Editing an antibody against a peptidase C39 domain protein

The target was a peptidase C39 domain-containing protein from an Acidobacteriota bacterium.

Target sequence: MPKPPYFSQTYEFSCVPTCLKMVLAALDVEKSEAELRSLCDCDETGTSPSKAIKAAVECGLDAYQADIMFEELNDLVLQDTNPIVFIRVSEDTNYSHAIVVYKISKGKVFALDPEIGERELSMSSFVEIWSRGLIIIVEKKPH

Starting antibody Fv, numbered sequentially along each chain: VH: EVQLVESGGGLVQPGGSLRLSCAASGFTNGIYVMSWVRQAPGKGPEWVANIFNTNSPPHYVDSVKGRFTISRDNAKNSLYLQMNSLRAEDTAVYYCARREIRDGLFDYWGQGTLVTVSS VL: DIQMTQSPSSLSASVGDRVTVTCRASEFDFGLANWYQQKPGKAPKVLIYATDTLASGVPSRFSGSGSGTDFTLTISSLQPEDFATYYCQQSYAGIQTFGQGTKLEIK

The two are predicted to dock like this:
């Protein structure tokens, strides 16, 4: 599966709508970040997984949340999905940051971070900040 | 129809070994996570082990690490649990189960096979 | 690791009653819970997944709700076939944890 196109988030709190924009574009669904912020009911506190899933469904896609280990994430990436993963930004904050993982190879995790650009993390660094194991998968509906 | 059938349970003394088998039909192995889940008498279910589609190492609950080994044979659509150094607390009904990555749901279960570890 | 604590451990009720069972995860927001029904000598059967989604073929008298760490299974009008043990389950970082169960008995 091709790597999703990269987009930068407009606001500090709009990482989830921007990750949706990237993942939707890889599924040939074009939506602006502004449209996705509206569908997600995004505000200064960000966007919850449940609201992100509702937004994807309103765009005509199937979406779900999962709480998994790294080995399962690797399986999903090898099946040409582009999981949205939630990572911790700071020790002192309750909020999560969303990034898109598009490749896992040779002990490295390759991601599109809507805040800072393309990232490459070691497996150990990634697992440390992804301690919850939370992801969202967006895919085309089966017919 | 998806069907999971366990076998290989029985009575064994502490320190003994058993090998459980699970025959799967109605789906292909290798697209989903296959698991063993056990249930001690009067207790809730306990996840024991997962085996993944990739070459990633299987995962185990801490109480069985180093004693139990999960494996599969995709040509035979079969899942196995090798249980060594058995303890009384391993006494349970052992279920073969399919787990979806979606929601962590165990959507299909076998009928279970009883393992009794008793002196 | 997550612990799932169910309440009550057992419950007596009559046919036609509304029954509520709760499950609390020891930590974590945004978690989802699955609910299973188990009858003696049988494997668990899926009732509810993703907190509030009814599994195929399950009667509409069953419903689920919750958020954060608190989850609820409700049976709106209890039927004779509903006397069973009910388990909640959650996945946290790829580890699946079940509650200890709630046994629903005939009053």
């Amino acid at each position: 599966m091709p790597k999703p196109p990269y987009f930068s988030q407009t606001y500090e709190f709009s990482c989830v709508p921007t990750c949706l924009k990237m993942v939707l574009a890889a599924l040939d669904v074009e939506k602006s970040e502004a449209e996705l912020r509206s569908l997600c009911d995004c505000d200064e506190t960000g966007t919850s997984p449940s609201k992100a899933i509702k937004a994807a469904v309103e765009c005509g896609l199937d979406a779900y949340q999962a709480d998994i280990m790294f080995e399962e994430l690797n399986d999903l990436v090898l099946q040409d999905t582009n999981p949205i993963v939630f990572i911790r930004v700071s020790e002192d904050t309750n909020y999560s940051h969303a990034i898109v993982v598009y490749k896992i190879s040779k002990g490295k995790v390759f991601a599109l971070d809507p805040e800072i650009g393309e990232r490459e993390l070691s497996m150990s660094s990634f697992v440390e900040i992804w301690s919850r194991g939370l992801i969202i998968i967006v895919e085309k509906k089966p017919h | 129809e998806v069907q999971l059938v366990e076998s290989g349970g029985g009575l064994v003394q502490p320190g003994g070994s058993l090998r459980l088998s699970c025959a799967a039909s109605g789906f292909t192995n290798g697209i989903y996570v296959m698991s063993w889940v056990r249930q001690a008498p009067g207790k809730g279910p306990e996840w024991v082990a997962n085996i993944f589609n990739t070459n990633s190492p299987p995962h185990y609950v801490d109480s069985v690490k180093g004693r139990f080994t999960i494996s599969r044979d995709n040509a035979k659509n079969s899942l196995y649990l090798q249980m060594n150094s058995l303890r009384a607390e391993d006494t349970a009904v052992y279920y073969c189960a399919r787990r979806e990555i979606r929601d962590g749901l165990f959507d299909y279960w076998g009928q279970g096979t009883l393992v009794t570890v008793s002196s | 690791d997550i612990q799932m604590t169910q309440s009550p451990s057992s419950l007596s009720a009559s046919v036609g009653d509304r029954v509520t069972v709760t499950c609390r995860a020891s930590e974590f927001d945004f978690g989802l819970a699955n609910w299973y029904q188990q009858k003696p000598g049988k494997a668990p059967k899926v009732l509810i997944y993703a907190t509030d989604t009814l599994a195929s073929g399950v009667p509409s008298r069953f419903s689920g709700s919750g958020s954060g760490t608190d989850f609820t299974l409700t049976i709106s009008s209890l039927q004779p076939e509903d006397f069973a043990t009910y388990y909640c389950q959650q996945s946290y970082a790829g580890i699946q944890t079940f509650g200890q169960g709630t046994k629903l008995e005939i009053k």

All structures and binding outcomes here are computed predictions, not measurements.

Trial 1 combined heavy S56Q with light D29R and L32S, and was predicted to bind more weakly than the starting design, the first reference. In CDR-H2, glutamine kept serine's contact with target E71 and added hydrogen bonds to its backbone and to target N74. In CDR-L1, however, the small serine lost leucine's packing on target Q65, and arginine gave up a faint contact with target R132. Heavy D103 and light F30 also lost contacts. These losses may have outweighed the gains.

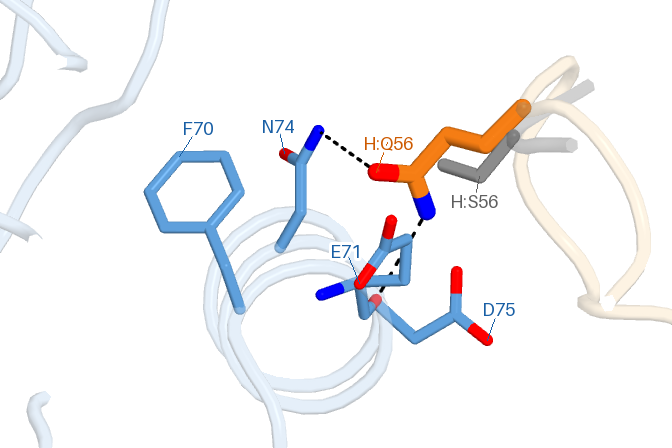
Heavy S56Q near target E71 and N74, with the old side chain in gray, the new one in orange and target residues in blue. In every panel, a dashed line is a polar contact in that particular model; the discussion ignores those that don't recur across predictions.

Trial 2 paired heavy T54D with light A93G, and predicted binding weakened. Threonine in CDR-H2 had packed against target D75 and hydrogen-bonded to it, whereas aspartate set one negative charge beside another. Glycine in CDR-L3 kept alanine's backbone hydrogen bond to target R132, leaving repulsion as the likelier cause.

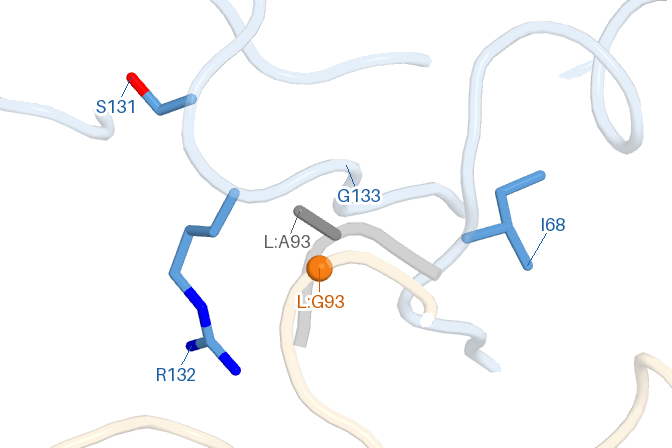
Light A93G near target R132 and G133.

With heavy R102T and D103S and light F28Y, trial 3 was predicted to bind far more weakly. No reliable complex emerged, so only the old contacts offered clues. In CDR-H3, R102 had formed a salt bridge with target D62 and lain against target Y64, while D103 bonded backbone to backbone with target Q65. Light F28 had rested on target R132. Threonine lacks arginine's reach and charge, making it a plausible but unproven culprit.

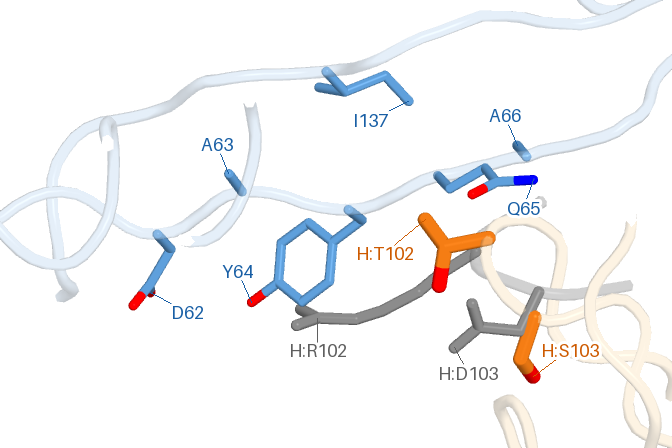
Heavy R102T and D103S beside target D62, Y64 and Q65.

Trial 4 introduced light F28Y, L32F and Y92N, giving a design predicted to bind more weakly. Y28 traded packing on target R132 for a backbone hydrogen bond, and the bulkier F32 only grazed target Q65. In CDR-L3, asparagine scarcely reached R132, where tyrosine had packed. Heavy H59 also let go of target E71. Aromatic rings suit arginine's flat guanidinium group, so losing both from R132 may have contributed.

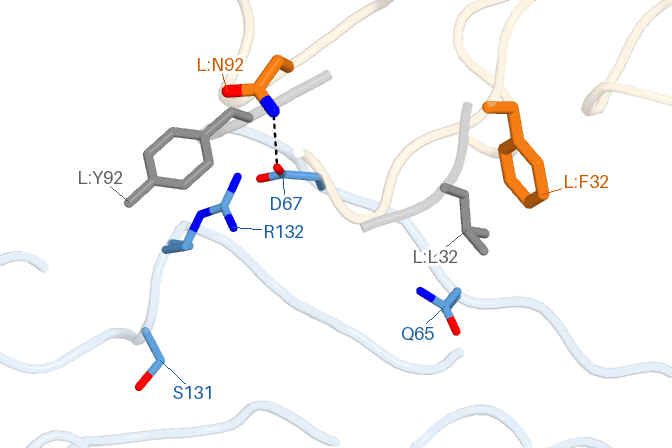
Light Y92N and L32F near target Q65, D67 and R132.

Light F30G, alone in trial 5, weakened predicted binding. This CDR-L1 phenylalanine had packed against target S48 and P49. Glycine kept the backbone hydrogen bond to target Q65 and added one to target R132, but these apparently could not replace the ring's nonpolar contact.

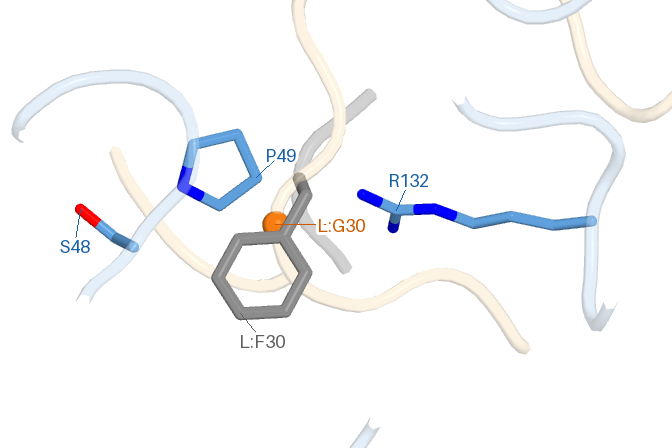
Light F30G near target S48, P49 and R132.

Trial 6, light S91D, left predicted binding about the same. The CDR-L3 serine had hydrogen-bonded to the backbone of target D67, which aspartate hardly contacted. Heavy D103 lost its bond to target Q65 too. Compensation may have come from heavy R99, now bonded to the D67 backbone, and from heavy V33 and I101, now against target E72. The reference stayed as it was.

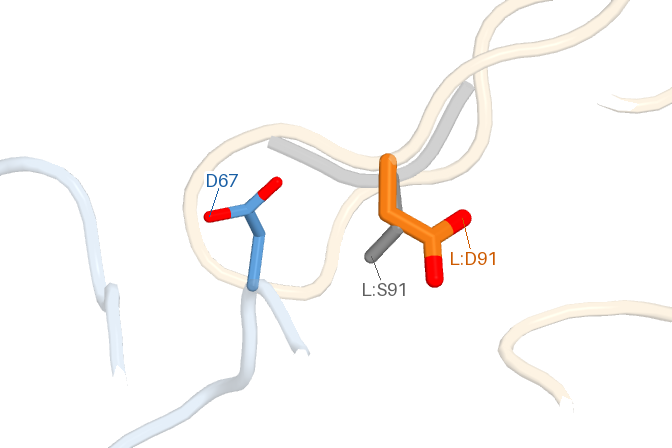
Light S91D beside target D67.

Light F28W in trial 7 also made little difference to predicted binding, and was not kept. Although larger than phenylalanine, tryptophan only brushed target R132. Light F30 slipped off target S48 while heavy I101 gained contact with target E72, so the bigger ring brought no evident net benefit.

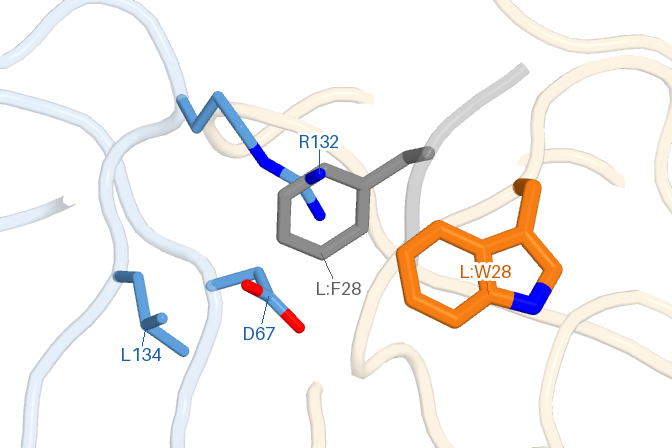
Light F28W near target D67, R132 and L134.

Trial 8 made heavy I101R and light Y92R, and predicted binding fell sharply, with no dependable pose. The CDR-H3 isoleucine had lightly touched target A66, I68, E72 and L76, a mostly nonpolar patch that may accommodate a long, charged side chain poorly. The light-chain edit put a positive charge where tyrosine had packed on the positive target R132. Either could have been responsible.

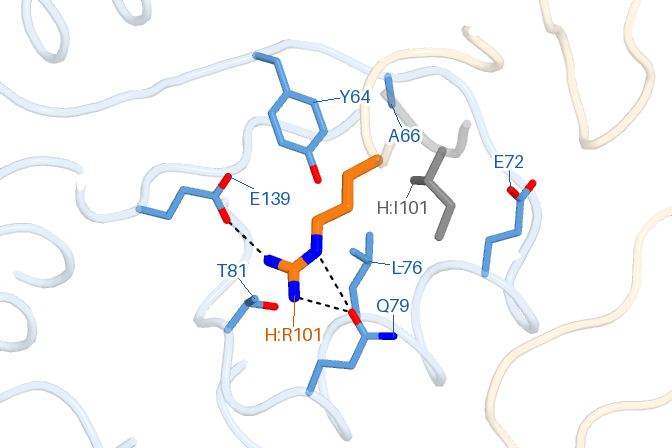
Heavy I101R near target A66, E72 and L76.

In trial 9, light F28E and I95E produced no clear change in predicted binding, and neither was carried forward. Phenylalanine's packing on target R132 disappeared, as did the faint contact between the CDR-L3 isoleucine and target M69. Neither glutamate found a lasting partner, though light F30 gained contact with target L134. The ring at light 28 therefore seemed dispensable.

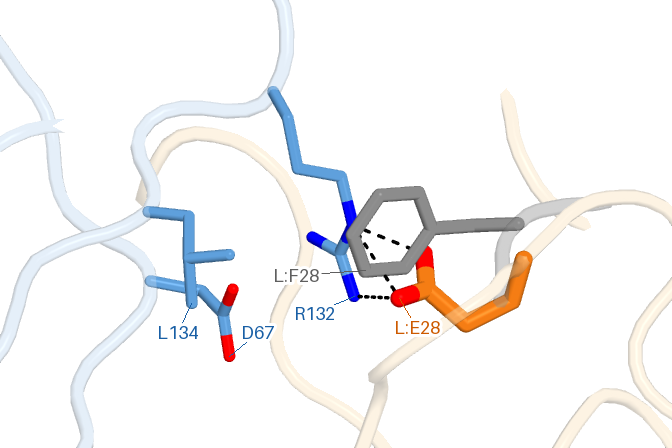
Light F28E near target D67, R132 and L134.

Trial 10 changed only heavy G104D, and the design was predicted to bind more tightly. The CDR-H3 glycine had made no consistent contact. Aspartate packed against target A66 and hydrogen-bonded to the backbone of target D67, apparently gaining enough to offset the nearby negative charge of D67. Heavy V33 and I101 settled onto target E72, and heavy D103 lost its bond to target Q65. Those shifts had also occurred in trial 6 without net benefit, which pointed to the aspartate's own contacts. This became the reference.

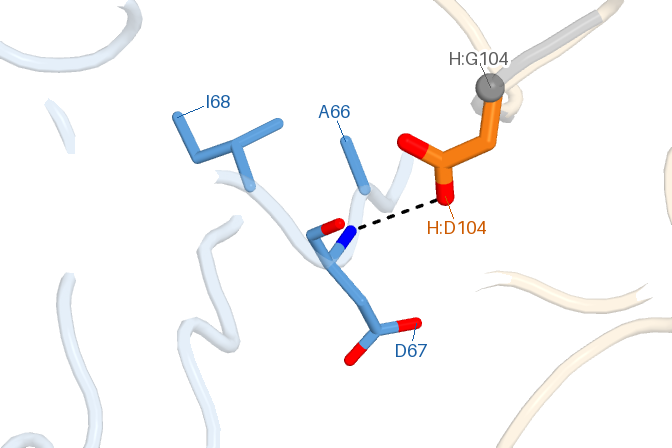
Heavy G104D beside target A66, D67 and I68.

Trial 11 added heavy F52L with light D29T and L32T, and predicted binding tightened again. In CDR-H2, phenylalanine had covered target M69, E71 and E72, while leucine lay against E72 and D75. Light T29 only skimmed target Y95 and R132, to which D29 had made backbone hydrogen bonds in the reference. Light T32 preserved the packing on target Q65 that serine and phenylalanine had not, perhaps because a medium, branched side chain fits there. Light E27 gained a salt bridge to R132, and heavy D103 recovered its bond to Q65. No single edit could be credited, and all three entered the reference.

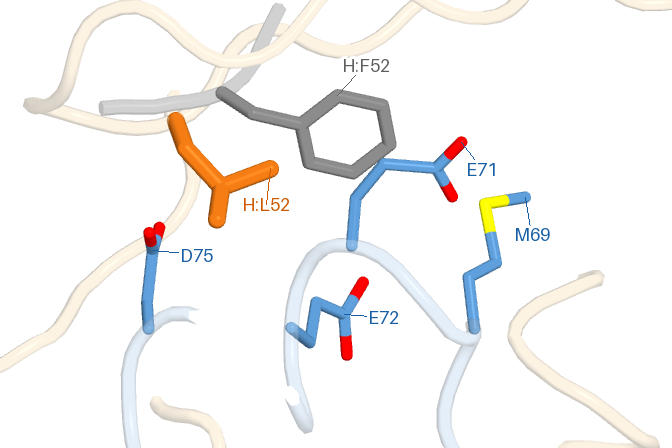
Heavy F52L near target M69, E71, E72 and D75.

Heavy L52D and H59K with light A93Y made up trial 12, which was predicted to bind much more weakly and gave no trustworthy pose. Aspartate brought negative charge to where leucine had met the acidic target E72 and D75. Lysine replaced a CDR-H2 histidine that had packed on target M69 and hydrogen-bonded to target E71. Tyrosine added bulk where alanine sat close against target R132. Repulsion and crowding were both plausible, but could not be separated.

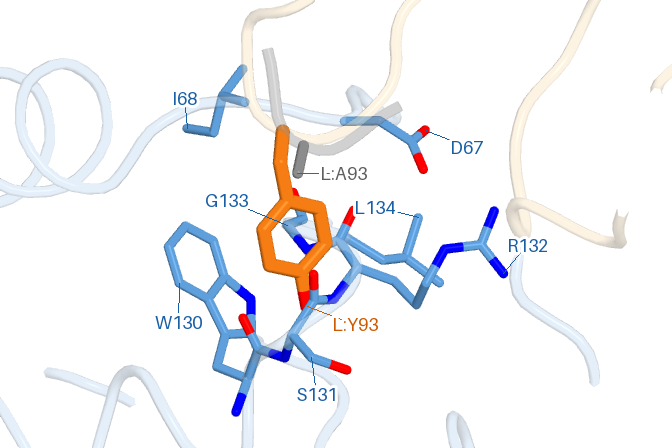
Light A93Y near target S131, R132 and G133, with the variant laid onto the earlier design's pose.

For trial 13, heavy I31R and light A93N, the prediction was tighter binding. The CDR-H1 isoleucine had packed on target D75, L76 and Q79. Arginine retained L76, hydrogen-bonded to Q79 and reached target E139 for a salt bridge. Asparagine preserved alanine's packing and backbone bond with target R132, while heavy T54 lost its hydrogen bond to D75. Arginine's long stem and charged tip were the likelier source of the gain, though it was not tested alone. Both edits joined the reference.

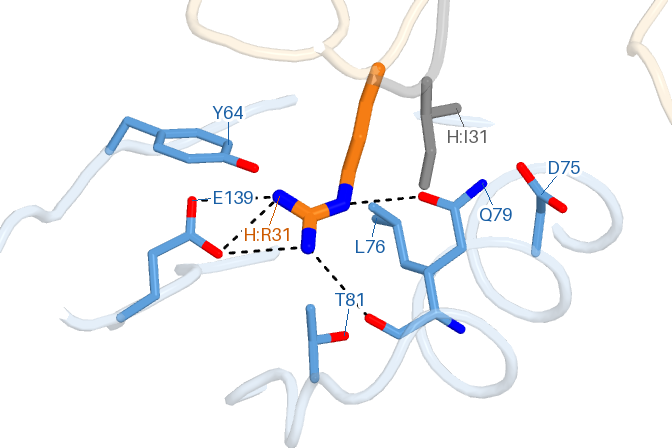
Heavy I31R near target L76, Q79 and E139.

Trial 14 made the single edit light G94V, and predicted binding dropped steeply. The CDR-L3 glycine had bonded backbone to backbone with target D67, and with valine no convincing complex was found. A branched side chain may have blocked that close approach or disfavored a loop shape that glycine allows.

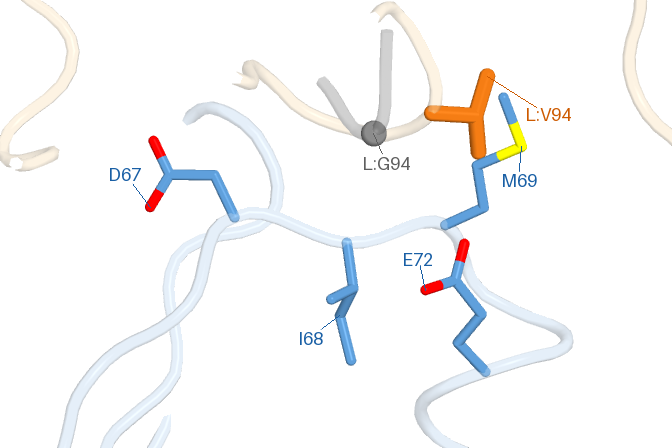
Light G94V near target D67, I68 and M69, with the variant laid onto the earlier design's pose.

The best design was that of trial 13, predicted to bind far more tightly than the start. It carried heavy I31R, F52L and G104D and light D29T, L32T and A93N.

Final sequences: VH: EVQLVESGGGLVQPGGSLRLSCAASGFTNGRYVMSWVRQAPGKGPEWVANILNTNSPPHYVDSVKGRFTISRDNAKNSLYLQMNSLRAEDTAVYYCARREIRDDLFDYWGQGTLVTVSS VL: DIQMTQSPSSLSASVGDRVTVTCRASEFTFGTANWYQQKPGKAPKVLIYATDTLASGVPSRFSGSGSGTDFTLTISSLQPEDFATYYCQQSYNGIQTFGQGTKLEIK

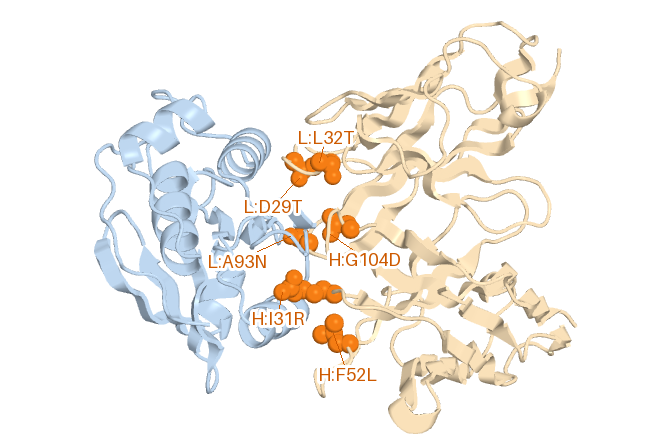
The whole final complex, with the target in pale blue, the binder in pale orange and side chains that differ from the start as orange spheres.

The predictions favored a binder that hydrogen-bonded to the target's backbone at Q65, D67 and R132. That meant glycine at light 94, aspartate at heavy 104 and a modest side chain at light 93. Around these, they favored an aromatic ring at light 30 against target P49, tyrosine at light 92 against target R132, and leucine or threonine at light 32 against target Q65. Light 28 tolerated very different side chains.

On the heavy chain, the favored design had arginines at 31, 99 and 102, paired with target E139, E72 and D62. Leucine at 52, histidine at 59 and isoleucine at 101 covered target M69, E71, E72 and L76, although evidence for these heavy-chain positions came from combined edits or contacts alone. The predictions argued most directly against removing the ring at light 30 or adding bulk at light 94. More tentatively, they disfavored acids at heavy 52 or 54, arginine at heavy 101 or light 92, and shortening heavy R102.